The starting design is an antibody Fv modelled against a largely helical face of a phosphopantetheine-binding protein from Streptomyces. All structures and binding outcomes described here come from computed models of the complex, not from measurement.

Target sequence: MTDDRFENLLRARLPHLPADEPLRDDADLTQLGLDSMQAMELLFDLEEEAGITVPDSAMNAETFATPASLRAVVDQQAEEAA

Starting design: VH: QVQLQESGPGLVKPSETLSLTCTVSGGSVSEGRYFWGWIRQPPGKGLEWIGSIYSTGRTFYNPSLKSRVTISVDTSKNQFSLKMNSMTAADTAVYYCARGEFLEVGPDHPSSTIVGAYWGQGTLVTVSS VL: QSALTQPPSVSGAPGQRVAISCTGSSAEIENPENLHWYQQLPRTAPKLLIYGSNERPSGVPDRFSGSQSGTSASLVITGLQPEDEADYFCQSFDFFIQNFVFGTGTKVTVL

Residues are numbered sequentially along each chain, not by an antibody scheme. Target Met40 and Phe44 form a hydrophobic patch covered by heavy-chain Phe35, Tyr54, Phe60 and Phe102. Light-chain Phe93, Phe95 and Phe96 extend the cover from Met40 towards target Met59 and Phe64. Along the acidic rim, heavy-chain Arg33 forms salt bridges with target Asp45 and Glu48, and heavy-chain Arg58 with target Glu47 and Asp56. Each round edits the template, meaning the best design so far.

## Round 1

Heavy-chain R33G, in CDR-H1, is predicted to be neutral, and the template stays. Glycine gives up both salt bridges but also removes a positive charge near target Arg13, so the effects may offset each other.

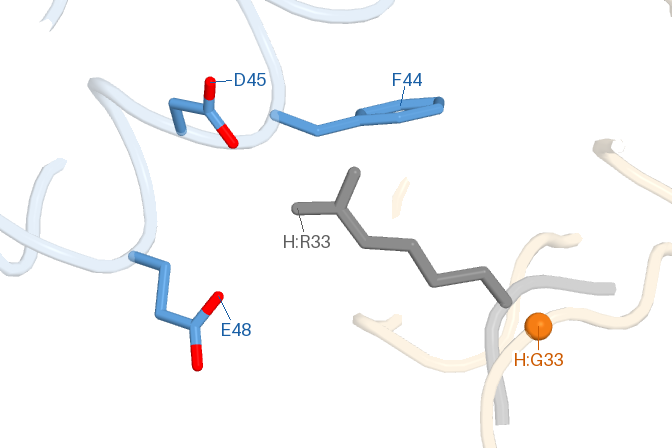
Heavy-chain R33G, with the old residue gray, the new one orange, and target Phe44, Asp45 and Glu48 blue. These views use one predicted model apiece and draw its polar contacts as dashes; the text follows the consensus of the predictions, so the two can differ.

## Round 2

Heavy-chain T56D, R58S and F102K are predicted to be strongly deleterious. The variant cannot be placed reliably, so its contacts are unknown. It lacks the salt-bridging arginine and puts a charge where the CDR-H3 ring covered target Met40, Glu41 and Phe44; either could be costly.

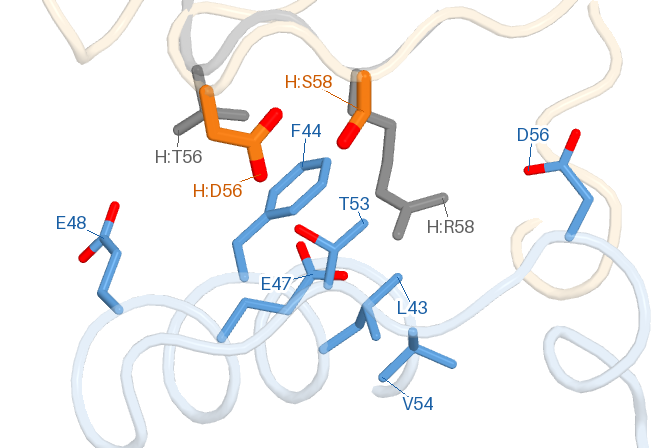
Heavy-chain R58S and T56D laid onto the template pose, near target Glu47, Glu48 and Asp56.

## Round 3

For heavy-chain Y54I with light-chain D94N and F95W, the predicted effect is negative. No dependable binding geometry emerges. In the template, light-chain Phe95 nestles among target Ala39, Met40, Leu43, Met59 and Phe64, where tryptophan may be too bulky. The heavy-chain edit also takes a ring away from target Phe44.

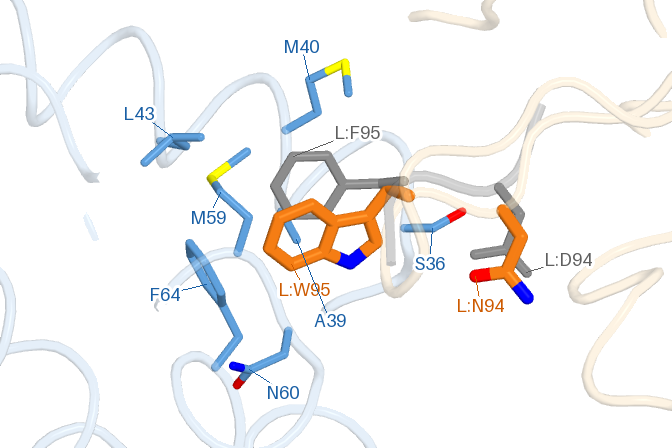
Light-chain F95W and D94N with target Ser36, Met40, Leu43 and Phe64.

## Round 4

Heavy-chain F102K with light-chain N34V and F96Q has a strongly negative predicted effect. The pose is uncertain. Two rings become charged or polar, including the one lying against target Ala61 and Phe64, so lost hydrophobic burial is a plausible cause.

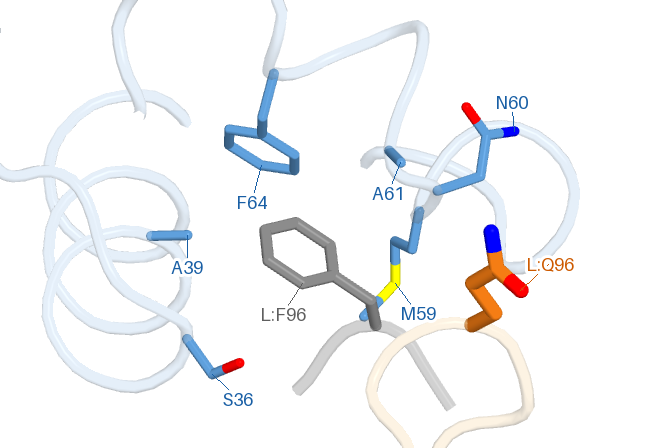
Light-chain F96Q with target Ala39, Asn60, Ala61 and Phe64.

## Round 5

Heavy-chain R58Y and T113L with light-chain F96D are predicted to be deleterious. Without a trustworthy model, the candidates are the missing salt bridges, extra bulk against target Met37 and Met40, and a carboxylate replacing a ring on an already acidic target.

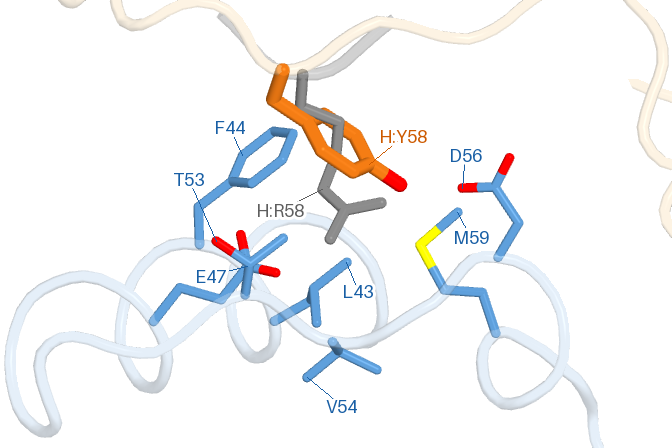
Heavy-chain R58Y laid onto the template pose, near target Glu47, Asp56 and Met59.

## Round 6

The predicted effect of heavy-chain F102W and S111L with light-chain F96I is negative. The new contacts are unresolved. Leucine cannot reproduce the serine's hydrogen bond to target Glu41, and the phenylalanine replacements preserve hydrophobicity but not shape.

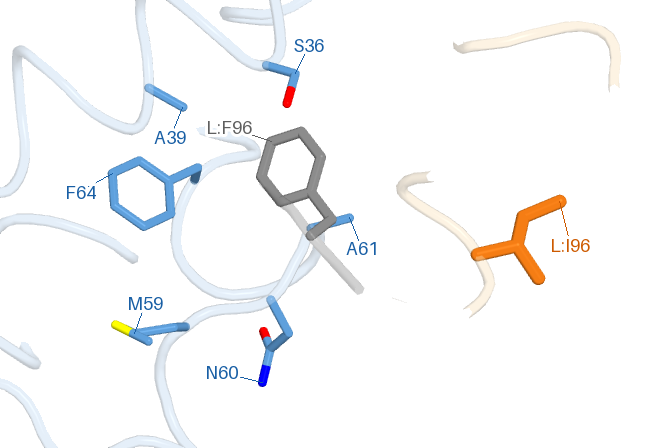
Light-chain F96I laid onto the template pose, near target Ala39, Ala61 and Phe64.

## Round 7

Heavy-chain F35Y and Y54E with light-chain F95Y are predicted to be strongly deleterious. The Fv finds no well-defined position. All three edits add polarity around target Met40 and Phe44, where burying hydroxyls or a charge without partners is probably expensive.

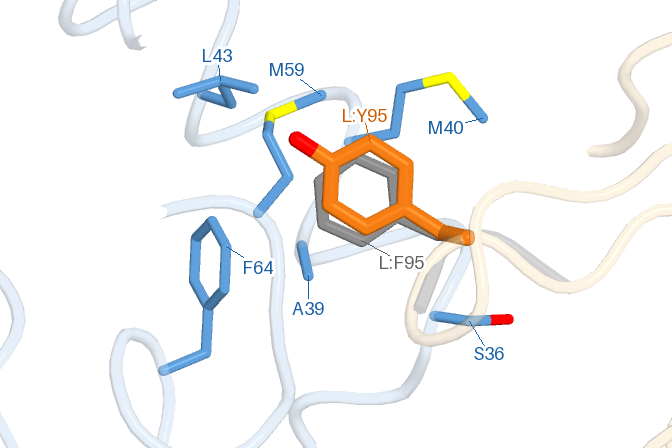
Light-chain F95Y with target Met40, Leu43, Met59 and Phe64.

## Round 8

Combining heavy-chain R58N with light-chain F93L and F95I gives a negative predicted effect. The modelled arrangement is unreliable. Smaller aliphatic side chains in CDR-L3 may cover target Met40 less well, and asparagine has neither the reach nor the charge of arginine.

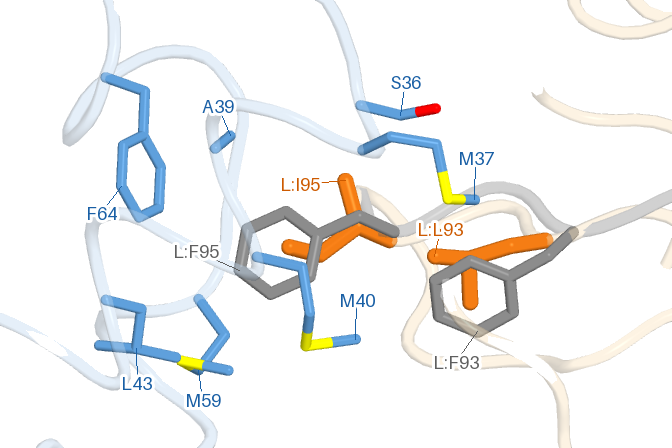
Light-chain F95I and F93L with target Met37, Met40 and Leu43.

## Round 9

For heavy-chain R33K, F35Y and R58Q, the predicted effect is strongly negative. No credible pose is available to explain it. Both rim arginines change while a hydroxyl is added beside target Met40 and Phe44, and this round cannot separate those effects.

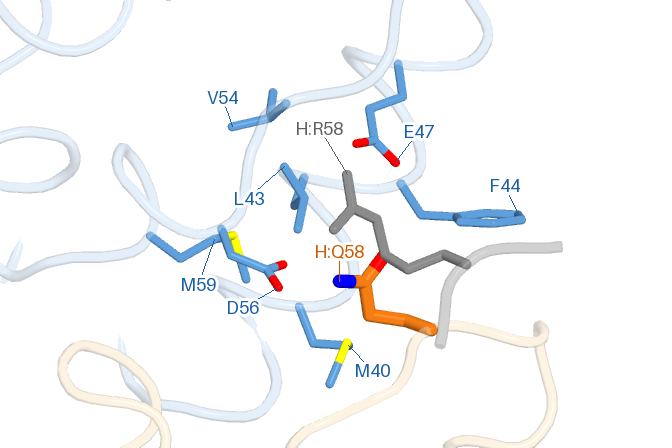
Heavy-chain R58Q with target Glu47, Val54, Asp56 and Met59.

## Round 10

Heavy-chain R33K alone is predicted to be neutral and is not kept. Lysine only grazes target Glu41, the salt bridges disappear, and some neighbouring packing on target Met40 and Phe44 is lost. As with glycine, this suggests that the arginine contributes little net benefit in this template.

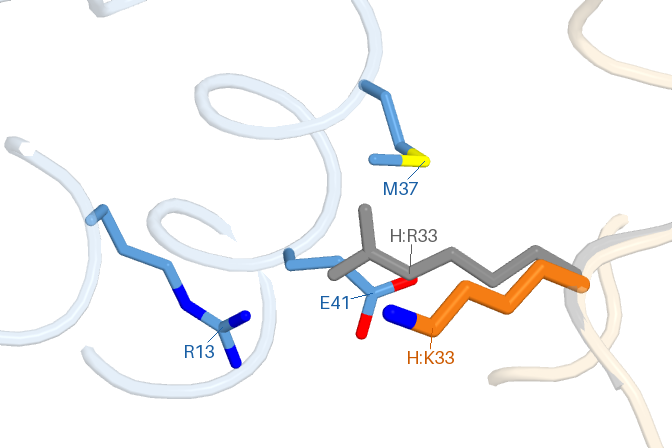
Heavy-chain R33K with target Arg13, Met37 and Glu41, the template laid onto the new pose.

## Round 11

Heavy-chain Y54F, R58Q and H109K are predicted to be beneficial, and the variant becomes the template. In CDR-H2, Tyr54 touched only target Phe44, whereas Phe54 also reaches Met40 and Leu43, perhaps because a ring without a hydroxyl settles more easily into the patch. Heavy-chain Gln58 gives up the salt bridges but rests against target Glu47 and retains a hydrogen bond to the target Val54 backbone. Heavy-chain position 109 makes no persistent contact before or after.

The contacts point to CDR-H2, although no edit is isolated. Since R58Q is accommodated here and R33K is neutral alone, heavy-chain F35Y becomes the main suspect in round 9.

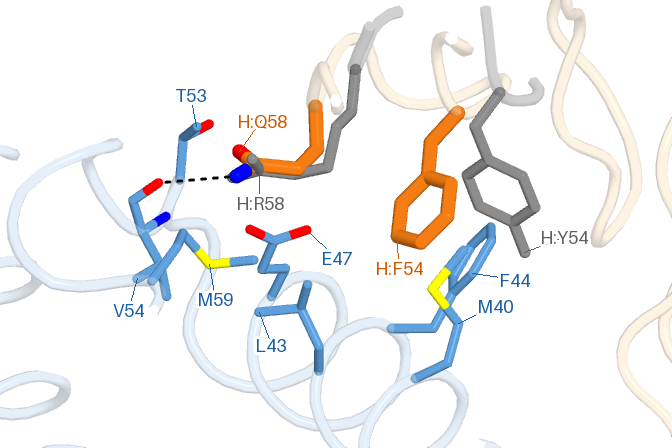
Heavy-chain R58Q and Y54F with target Met40, Leu43, Phe44, Glu47 and Val54.

## Round 12

Heavy-chain T56S has a strongly positive predicted effect and is carried forward. Threonine leaned on target Phe44; serine instead hydrogen-bonds to target Glu47 and, through its backbone, to Glu48. Heavy-chain Ser55 and Gln58 gain hydrogen bonds to target Glu48 and Glu47, respectively. Heavy-chain Arg33 swaps target Glu48 for Glu41 and no longer sits close to target Arg13. Removing one methyl group apparently lets the loop seat against the acidic rim.

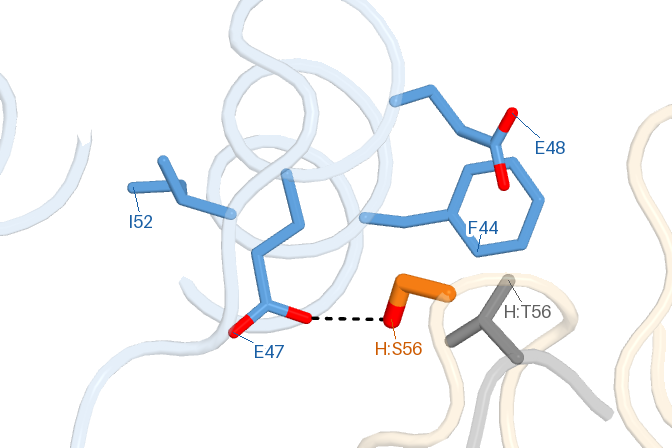
Heavy-chain T56S with target Phe44, Glu47, Glu48 and Ile52.

## Round 13

Heavy-chain Q58R and S111T with light-chain F96W are predicted to be strongly deleterious. Arginine recovers its salt bridges, but heavy-chain Ser55 and Ser56 each lose a hydrogen bond, and heavy-chain Phe54 leaves target Leu43. The new threonine loses the bonds to target Gln38 and Glu41, while tryptophan keeps its predecessor's contacts. Restored charge pairs seem not to compensate for the disturbed network.

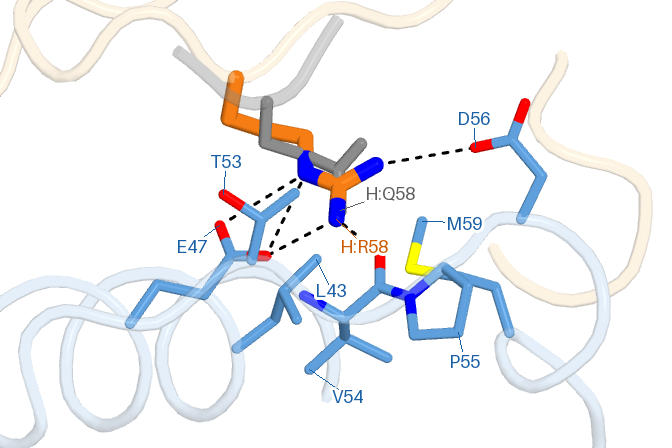
Heavy-chain Q58R with target Glu47, Val54, Asp56 and Met59.

## Round 14

The predicted effect of heavy-chain F60Q and F102Y with light-chain F95R is strongly negative. The complex is poorly defined. All three original rings touch target Met40, and more polar replacements probably suit that surface badly, even when their charge complements the target overall.

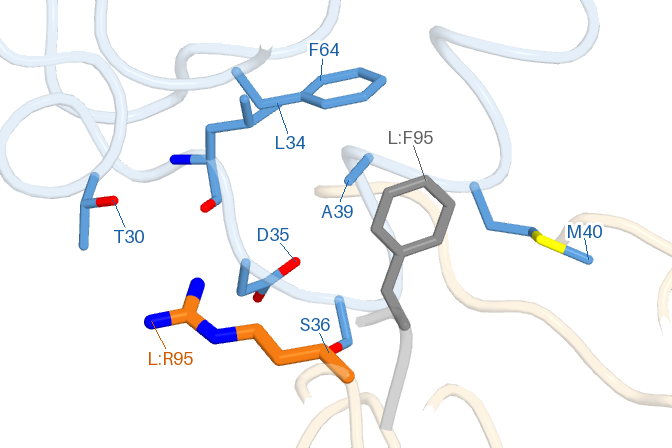
Light-chain F95R laid onto the template pose, near target Asp35, Ser36, Met40 and Phe64.

## Round 15

Heavy-chain S55T is predicted to be strongly deleterious. Threonine retains a hydroxyl yet loses the hydrogen bond to target Glu48 and merely brushes Phe44. Heavy-chain Ser56 also loses its backbone bond to that glutamate, and heavy-chain Phe54 its contact with target Leu43. The added methyl group likely unseats the loop.

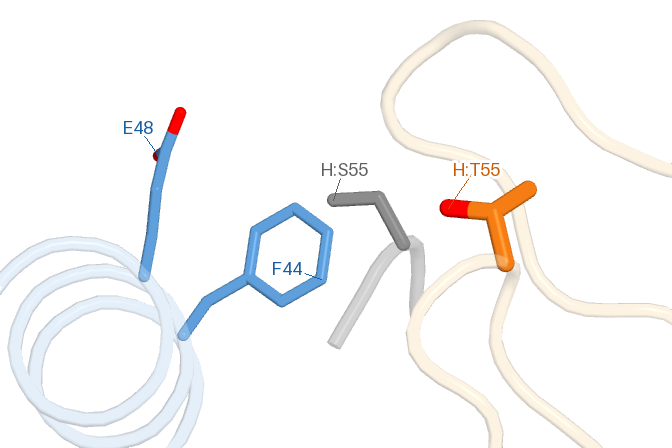
Heavy-chain S55T with target Phe44 and Glu48.

## Round 16

For heavy-chain F102K and S112F with light-chain Q98K, the predicted effect is strongly negative. No reliable placement is found. The latter two positions only skim target Met37 and Met59 in the template, whereas heavy-chain Phe102 is central. Every variant containing F102K fares very poorly, which implicates that edit without isolating it.

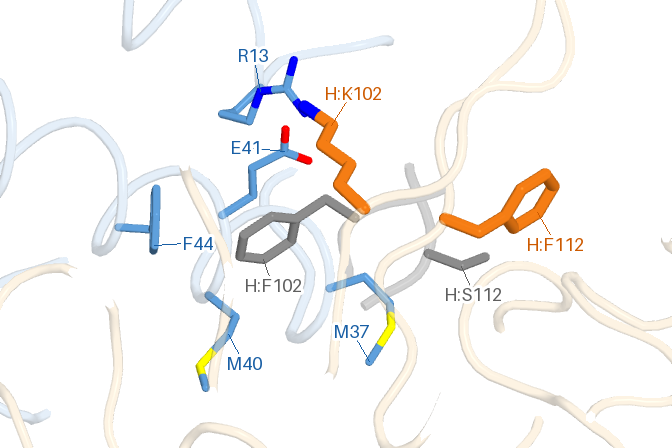
Heavy-chain F102K and S112F laid onto the template pose, near target Met37, Met40, Glu41 and Phe44.

## Round 17

Heavy-chain F54M and F102W with light-chain F95Q are predicted to be strongly deleterious. The Fv adopts a different pose. Tryptophan keeps the same partners, but methionine retains only target Met40, and glutamine leaves the hydrophobic site for target Pro15. The two lost rings may help to fix the binding orientation.

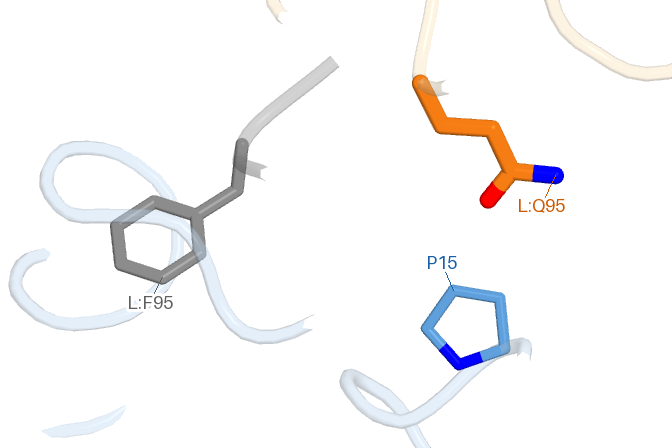
Light-chain F95Q with target Pro15, the template laid onto the new pose.

## Round 18

Heavy-chain T113V, in CDR-H3, has a strongly negative predicted effect. Valine, similar in shape, still lies against target Met37 and Met40 but cannot hydrogen-bond to the Met37 backbone. CDR-H2 also loses its bonds to target Glu48 and its contact with Leu43, suggesting that this hydroxyl helps align the wider interface.

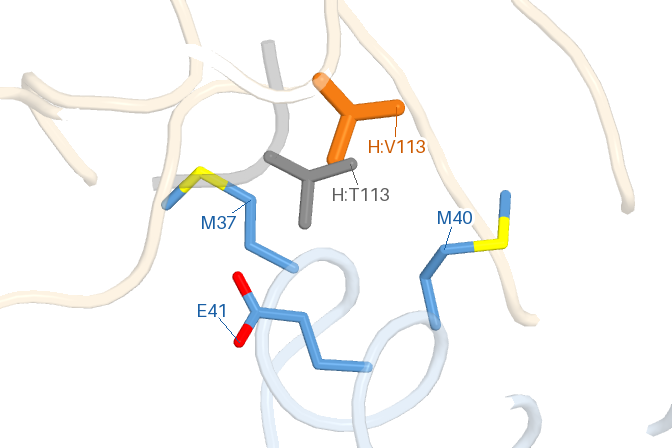
Heavy-chain T113V with target Met37, Met40 and Glu41.

## Final design and target preferences

The best design is the round 12 template, carrying heavy-chain Y54F, T56S, R58Q and H109K. Its interface is modelled with confidence, and the predicted effect relative to the start is strongly positive.

Final design: VH: QVQLQESGPGLVKPSETLSLTCTVSGGSVSEGRYFWGWIRQPPGKGLEWIGSIFSSGQTFYNPSLKSRVTISVDTSKNQFSLKMNSMTAADTAVYYCARGEFLEVGPDKPSSTIVGAYWGQGTLVTVSS VL: QSALTQPPSVSGAPGQRVAISCTGSSAEIENPENLHWYQQLPRTAPKLLIYGSNERPSGVPDRFSGSQSGTSASLVITGLQPEDEADYFCQSFDFFIQNFVFGTGTKVTVL

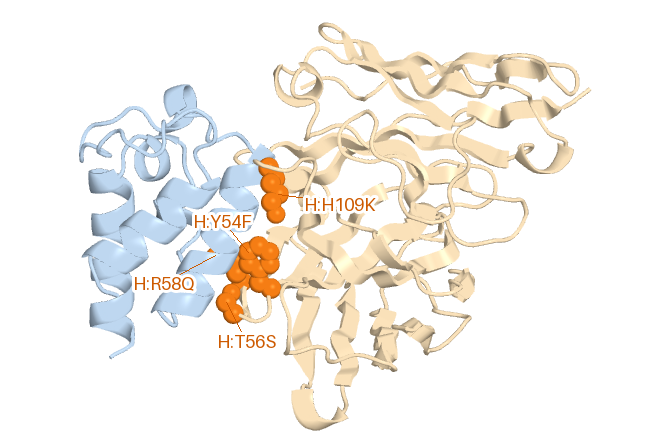
The final complex, with the target pale blue, the Fv pale orange and side chains that differ from the start as orange spheres.

The predictions favor a phenylalanine-rich centre over target Met40, Leu43, Phe44 and Phe64, supplied by heavy-chain positions 54, 60 and 102 and light-chain positions 93, 95 and 96. They disfavor replacing these rings with charged, polar, aliphatic or larger side chains, although that evidence comes entirely from combined edits.

At the acidic rim, they favor closely fitted neutral hydrogen-bond donors: heavy-chain Ser55, Ser56 and Gln58 for target Glu47, Glu48 and the Val54 backbone. In CDR-H3, they favor the Thr113 hydroxyl for the target Met37 backbone and, less certainly, Ser111 for target Glu41. Salt bridges appear less important, since heavy-chain Arg33 is replaceable in the starting design and the best design does without Arg58. The clearest things to avoid, according to the models, are small: an extra methyl group at heavy-chain position 55 or 56, and a missing hydroxyl at heavy-chain position 113.